# Fitting a nanobody to a phage protein

The target is a phage protein from *Monoglobus pectinilyticus*. Its largely helical site mixes charged and hydrophobic side chains.

Target: MIRCNFNDLKVFRNNLGKLTNTEYDRLAEECCNEIAARLLRMTKQNTPVDTGHLKRSWKMEAARKNGNVWCSVVYNTADYAMYVEYGHRTTNHKGWVTGRFMLTNAEKEIERIVPQLLEKRLLQKLGELFD

Starting nanobody: QVQLVESGGGLVRPGGSLRLSCAASGSEQFDIDMGWYRQAPGKQRELVARIFPEFFEFYADSVKGRFTISRDNAKNAVYLQMNSLKPEDTAVYYCNADVGIHGFHDYWGQGTQVTVSS

This is the structural model for those sequences.
Amino acid sequence: MIRCNFNDLKVFRNNLGKLTNTEYDRLAEECCNEIAARLLRMTKQNTPVDTGHLKRSWKMEAARKNGNVWCSVVYNTADYAMYVEYGHRTTNHKGWVTGRFMLTNAEKEIERIVPQLLEKRLLQKLGELFD
Amino acid sequence: QVQLVESGGGLVRPGGSLRLSCAASGSEQFDIDMGWYRQAPGKQRELVARIFPEFFEFYADSVKGRFTISRDNAKNAVYLQMNSLKPEDTAVYYCNADVGIHGFHDYWGQGTQVTVSS
Repeated sequence: MIRCNFNDLKVFRNNLGKLTNTEYDRLAEECCNEIAARLLRMTKQNTPVDTGHLKRSWKMEAARKNGNVWCSVVYNTADYAMYVEYGHRTTNHKGWVTGRFMLTNAEKEIERIVPQLLEKRLLQKLGELFD
Repeated sequence: QVQLVESGGGLVRPGGSLRLSCAASGSEQFDIDMGWYRQAPGKQRELVARIFPEFFEFYADSVKGRFTISRDNAKNAVYLQMNSLKPEDTAVYYCNADVGIHGFHDYWGQGTQVTVSS
């Protein structure tokens, strides 16, 4: 689940009042959708291409507001996706197939960059990163 | 290194249409985020539309229903169909490519002028 909230960012605190509450909320929605789209793309790039079906089965839901926070979800519609993600026993039950962690690894990377991405989009909205 | 070549700008009367094109070169992958921004004289540059390789589209509220972004992954190109043009749409339109998953490697075209005038 992707959760987007500017409240904890230093850049938000340093620019408080420069946008209306409605403008901040709309920006948060846009950023949530962007982060989810980037997560989806990164997850697909991490996905094994043995059949192509697993890769094509990654989906996202558009951001929806839950309380004061915009949320989005990236998921896979293939029934076997969780076994590829987290690992499973071999068909003869004598070994283990290590998980690929397609979404898990992508989520870790996205979490590292979210503060910088939110800052970039806020400053662009204020007109400050084009010059 | 990505290079962006824009075309399609010009002079048009209110209510008219234009189609902007932008081709990206220098990348072998079709997972480049692309979009259009615009800057009117004396105003800040603003997002017009963005499209991801997954065909998710984002539009500024001022252009929803009038503008349509699309892409051709085989040509690594993005298009902006602008209908029902208004004088307020007068600006330099910039193509943008964001080649980093992290959003930190922006490339910009040189801009194409769109003028909507009677």

None of these binders was made or tested, so all structures and binding effects are predictions. Numbering is sequential along each chain, and residues belong to the binder unless marked as the target's. Each mutant is built from and compared with the reference, the best design so far.

## CDR1, CDR2 and their neighbours

How does Asp33→Gln + Arg50→Asp change affinity for the target?

Prediction: It probably lowers it sharply. In the reference, Asp33 forms salt bridges with target Arg38 and Arg41, and Arg50 with target Glu34. The mutant has no reliable placement, perhaps because it gives up these pairs and points an acid at an acid.

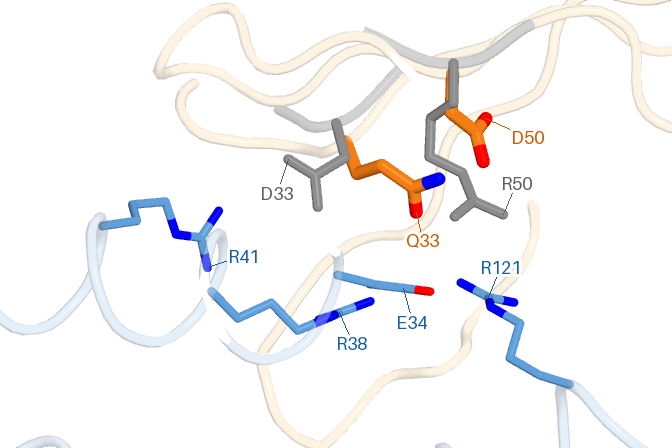
Asp33→Gln + Arg50→Asp, with old side chains gray, new ones orange, and target Glu34, Arg38, Arg41 and Arg121 blue. These views use one predicted model apiece and draw its polar contacts as dashes; the text counts only contacts that most of the models share.

Is Phe52→Tyr + Phe104→Thr an upgrade?

Prediction: No, a large downgrade. Phe52 rests on target Glu34 and Ala37, and Phe104 on target Ile113 and Gln116. Adding a hydroxyl or removing a ring could spoil this packing, but no dependable pose shows which.

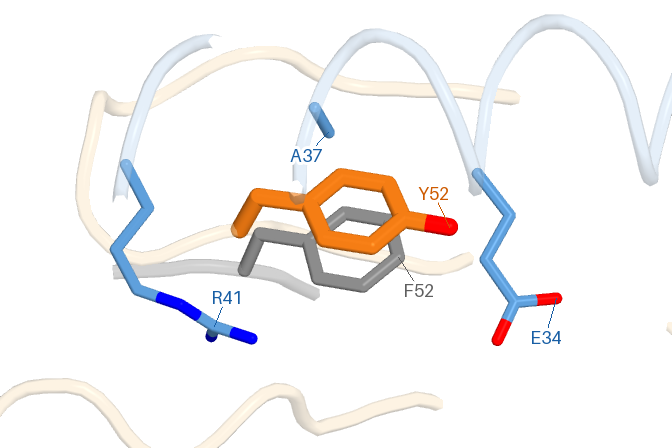
Phe52→Tyr beside target Glu34, Ala37 and Arg41.

Suppose Ile32→Leu were introduced. What would happen to binding?

Prediction: Probably little change at all. Neither side chain steadily touches the target. Despite new contacts elsewhere, the edit is not kept.

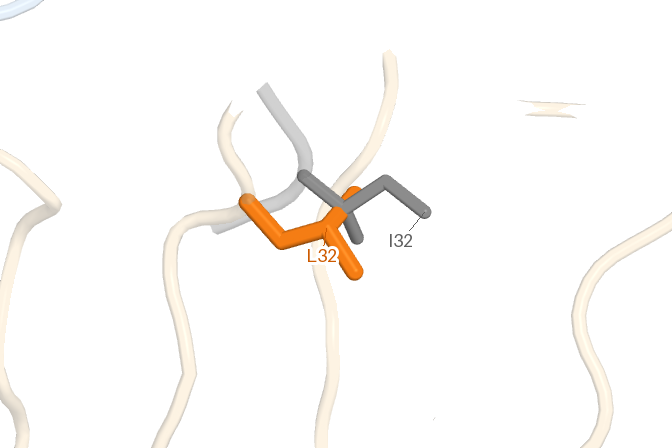
Ile32→Leu, with no target residue near enough to draw.

How does Phe52→Leu + Phe58→His + Ile101→Tyr change affinity?

Prediction: It probably falls steeply, with no convincing pose. The edits alter side chains lying against target Glu34, Ala37, Asn33 and Met42. Tyrosine may be too bulky at 101, but its effect is not isolated.

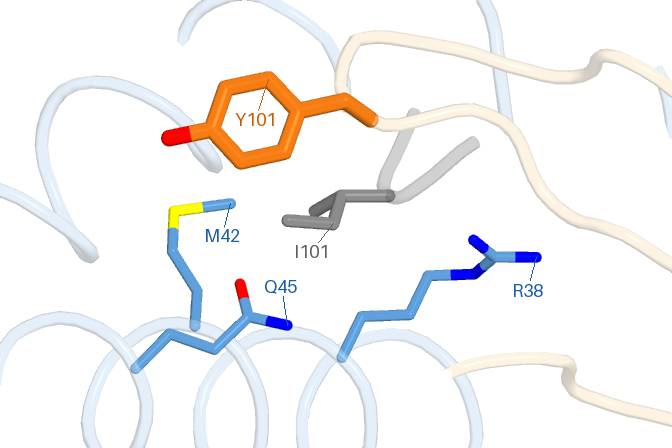
Ile101→Tyr, overlaid on the reference pose, near target Arg38, Met42 and Gln45.

Is Arg50→Ala + Ile101→Leu an upgrade?

Prediction: No, a severe downgrade, and the docking becomes uncertain. Alanine cannot pair with target Glu34, while leucine's different branching may fit target Met42 less well.

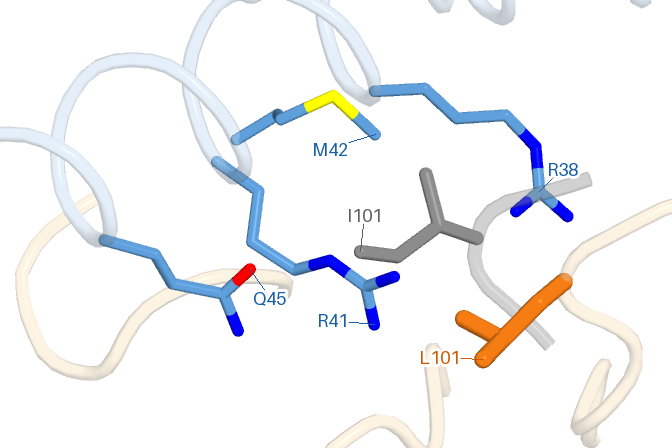
Ile101→Leu among target Arg38, Arg41, Met42 and Gln45.

## The charged centre and CDR3

Suppose Asp98→Gly were introduced. What would happen to binding?

Prediction: It would probably weaken greatly. Asp98 bridges target Arg38, Lys120 and Arg121, and the glycine mutant finds no clear pose. Balancing that positive cluster seems to outweigh repulsion from nearby target Glu34.

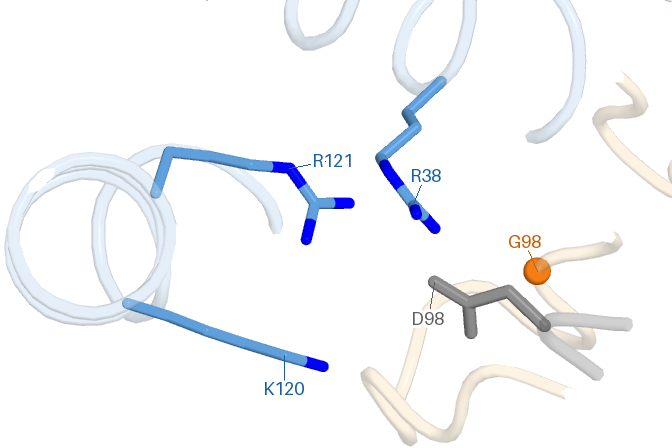
Asp98→Gly facing target Arg38, Lys120 and Arg121.

How does Arg50→Tyr change affinity?

Prediction: It probably drops a long way, leaving the placement unresolved. Although Arg50 lies near the like charge of target Arg121, its salt bridge to target Glu34 appears worth the cost. A neutral ring cannot replace it.

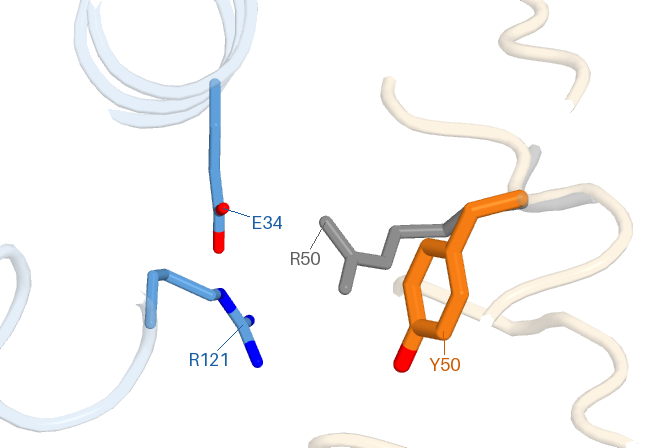
Arg50→Tyr, overlaid on the reference pose, near target Glu34 and Arg121.

Is Gly103→Asn an upgrade?

Prediction: No, more of a sidegrade. Position 103 loses its backbone hydrogen bond to target Lys120, but Phe104 gains one, which may compensate. The starting design remains the reference.

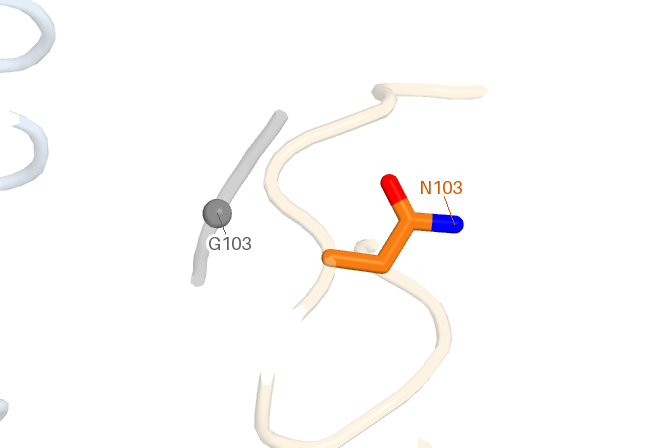
Gly103→Asn, with the old binder on the new pose and no target residue within drawing range.

Suppose Asp33→Ile + Phe52→Leu + His102→Arg were introduced. What would happen to binding?

Prediction: It would likely improve, and this mutant becomes the reference. Ile33 trades salt bridges for packing against target Glu34 and Arg38, whose side chains offer carbon surface as well as charge. Leu52 still touches target Glu34. Position 102 leaves target Glu109 and Ile113 to hydrogen-bond with target Asn46.

Meanwhile, Asp98 loses its unfavourable approach to target Glu34, along with its bridges to target Lys120 and Arg121. No single edit can take the credit.

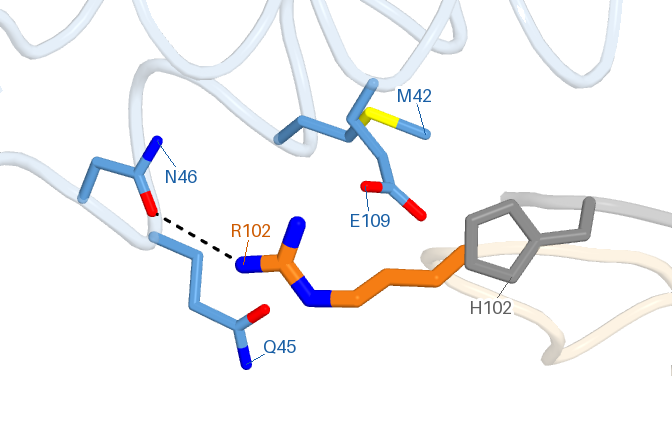
His102→Arg, with the old binder on the new pose, near target Met42, Gln45, Asn46 and Glu109.

How does Phe58→His + Asp98→Arg + Ile101→Gln change affinity?

Prediction: It probably lowers it drastically, and no trustworthy pose emerges. Arg98 would put a positive charge where an acid pairs with target Arg38. The other edits add polarity where Phe58 meets target Glu30 and Asn33, and Ile101 meets target Met42 and Gln45.

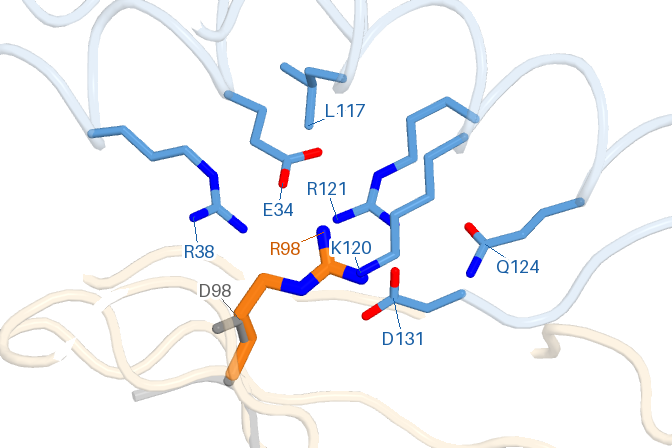
Asp98→Arg, overlaid on the reference pose, near target Glu34, Arg38, Lys120 and Arg121.

Is Phe56→Val + Ile101→Gln + Phe104→Pro an upgrade?

Prediction: No, a major downgrade. Position 56 lets go of target Asn33, Met60 and Ala62, and Gln101 only grazes target Arg38. The binder shifts, with Pro104 against target Leu117, Lys120 and Arg121. Lost hydrophobic coverage is a plausible cause.

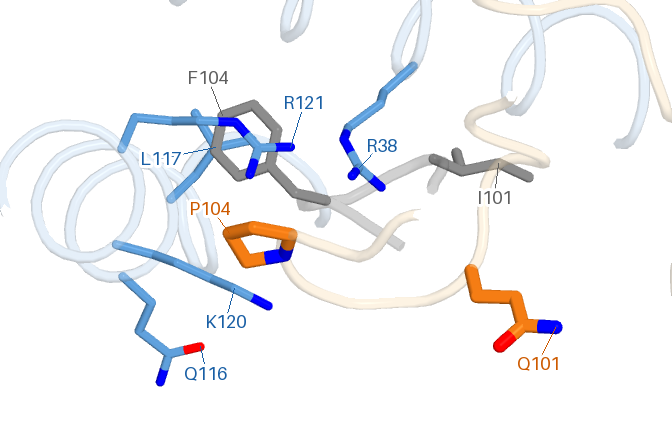
Phe104→Pro + Ile101→Gln, with the old binder on the new pose, near target Arg38, Leu117, Lys120 and Arg121.

## Around the CDR2 surface

Suppose Glu28→Thr + Pro53→Phe were introduced. What would happen to binding?

Prediction: It would likely strengthen, and both edits carry forward. Pro53 has no stable contact in the current reference, whereas Phe53 lies across target Ala37, Arg38 and Arg41. Aromatic rings suit the flat ends of arginines. Phe55 also gains packing on target Ala37 and Leu40, although Arg102 loses its bond to target Asn46. Position 28 makes no lasting contact either way, so the contacts point to Phe53 without proving it responsible.

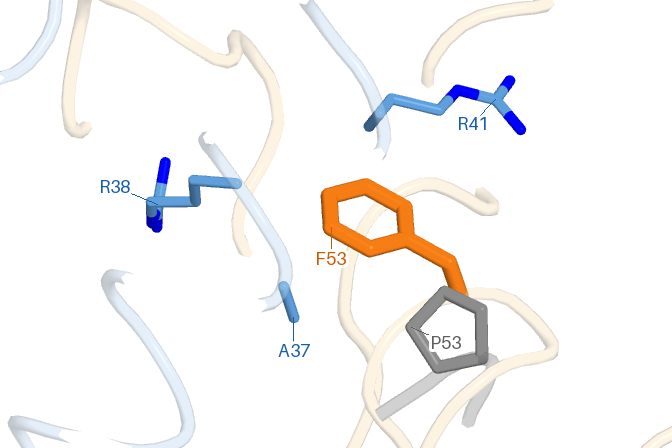
Pro53→Phe against target Ala37, Arg38 and Arg41.

How does Phe58→Ile change affinity?

Prediction: It probably raises it, and Ile58 joins the reference. Both side chains rest against target Glu30, so the contacts do not explain the gain.

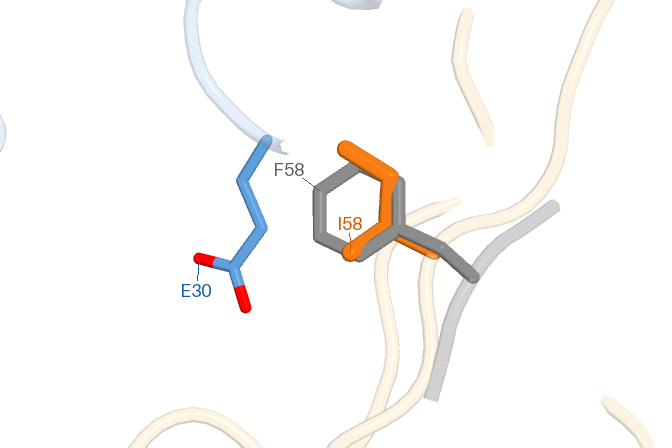
Phe58→Ile beside target Glu30.

Is Phe55→Trp + Phe56→Val an upgrade?

Prediction: No, a steep downgrade. Phe55 covers target Ala37, Leu40, Arg41 and Lys44, while Trp55 merely brushes target Met60. Val56 keeps target Asn33 but loses target Met60 and Ala62, and Glu54's bridge to target Arg41 disappears. Shape seems to matter here, since hydrophobic character alone is not enough.

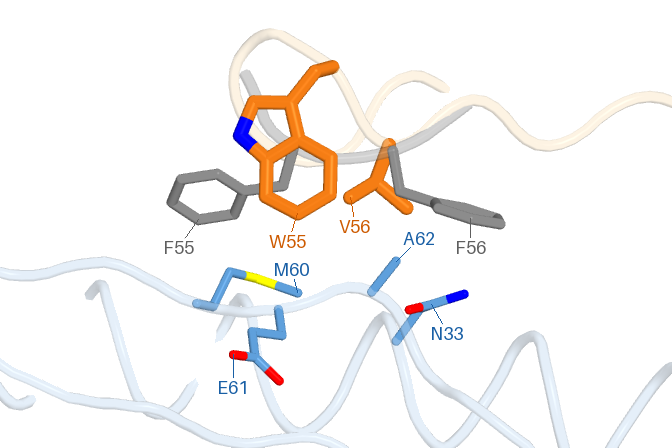
Phe55→Trp + Phe56→Val, with the old binder on the new pose, near target Asn33, Met60 and Ala62.

Suppose Leu52→His were introduced. What would happen to binding?

Prediction: It would probably weaken. Both residues touch target Glu34 and Ala37, so the contacts leave the loss unexplained. Burying a polar ring may cost more than burying leucine.

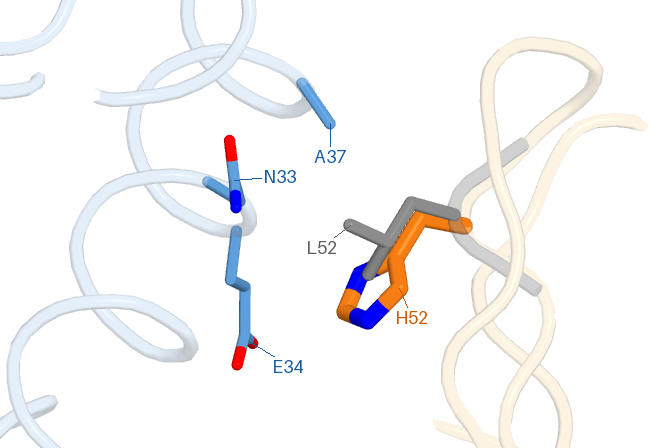
Leu52→His beside target Asn33, Glu34 and Ala37.

## Along the target's helices

How does Phe104→Met + Asp106→Gln change affinity?

Prediction: It probably falls sharply. Position 104 moves from target Ile113, Gln116 and Leu117 to target Lys120, Leu123 and Gln124, and position 106 loses its salt bridge to target Lys120. The binder shifts and Tyr37 leaves target Phe130, suggesting that the original pair helps hold it in register.

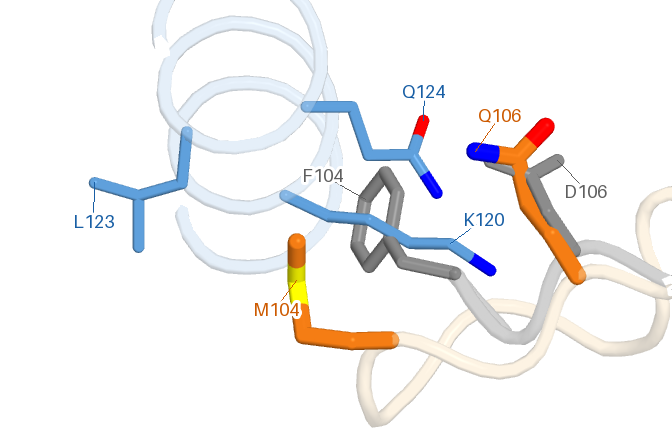
Phe104→Met + Asp106→Gln, with the old binder on the new pose, near target Lys120, Leu123 and Gln124.

Is Asp31→Arg + Arg50→Lys + Asp98→Glu an upgrade?

Prediction: No, a large downgrade, with no credible pose. Arg31 reverses a charge paired with target Arg41. The other edits preserve charge but alter reach, which may disturb Arg50's bridge to target Glu34 and Asp98's bridges, which in this reference again span target Arg38, Lys120 and Arg121.

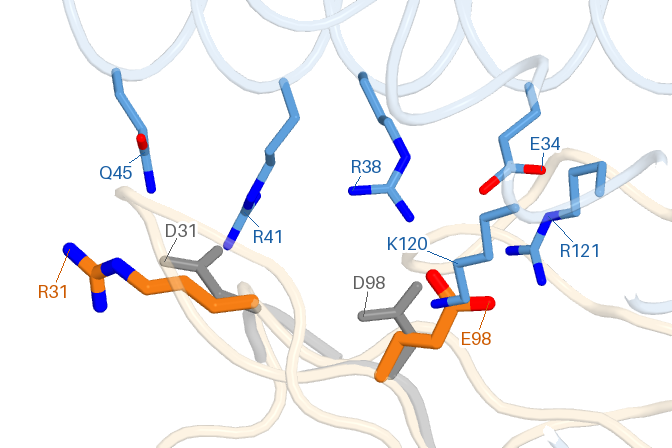
Asp98→Glu + Asp31→Arg, overlaid on the reference pose, near target Arg38, Arg41, Gln45, Lys120 and Arg121.

Suppose Asp31→Trp + Arg50→Asp + Phe53→Trp were introduced. What would happen to binding?

Prediction: It would probably weaken severely, and the mutant cannot be placed reliably. The edits remove salt-bridge partners of target Arg41 and Glu34, and Trp53 may crowd the surface around target Ala37.

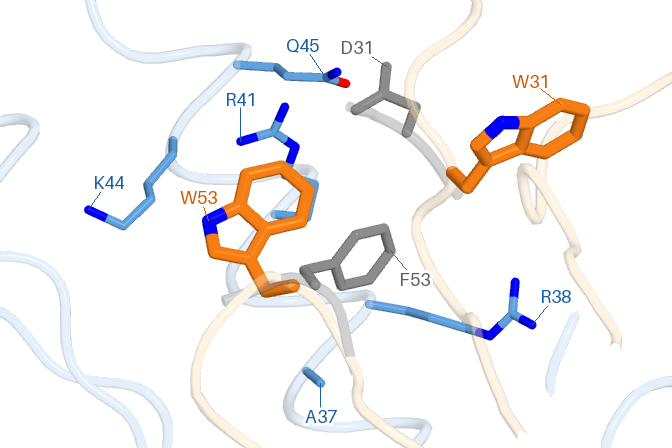
Phe53→Trp + Asp31→Trp, overlaid on the reference pose, near target Ala37, Arg38, Arg41, Lys44 and Gln45.

## The whole interface

The best design carries Glu28→Thr + Asp33→Ile + Phe52→Leu + Pro53→Phe + Phe58→Ile + His102→Arg. Its interface is modelled with confidence, and it is predicted to bind far better than the start.

Final nanobody: QVQLVESGGGLVRPGGSLRLSCAASGSTQFDIIMGWYRQAPGKQRELVARILFEFFEIYADSVKGRFTISRDNAKNAVYLQMNSLKPEDTAVYYCNADVGIRGFHDYWGQGTQVTVSS

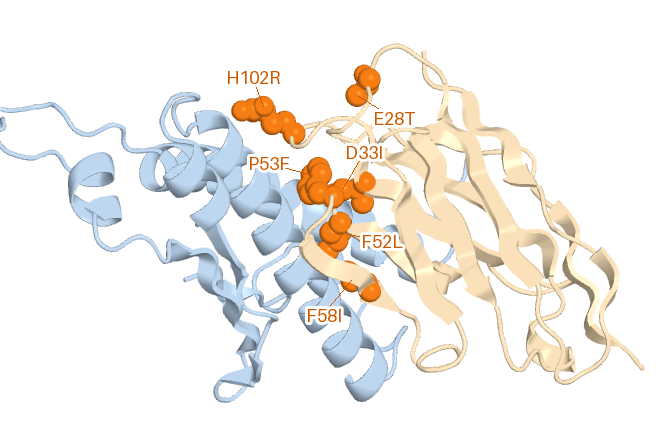
The final complex, with the target pale blue, the binder pale orange and the changed side chains as orange spheres.

The predictions favour hydrophobic packing along the target helix from Glu30 to Lys44: aliphatic side chains at binder positions 33, 52 and 58, and phenylalanines at 53, 55 and 56. Among the retained edits, only Ile58 shows its benefit alone. Ile101 covers target Met42, Phe104 covers target Ile113 and Leu117, and the unedited framework residues Tyr37, Arg45 and Trp108 meet target Phe130.

They also favour matched charges: Arg50 with target Glu34, and Asp98 with target Arg38, Lys120 and Arg121. With less direct evidence, Asp31, Arg102 and Asp106 appear suited to their final partners, target Arg41, Glu109 and Lys120 respectively.

The changes they disfavour are replacing Arg50 or Asp98, putting histidine at 52, and combinations that resize the rings at 55, 56 or 104 or replace Ile101.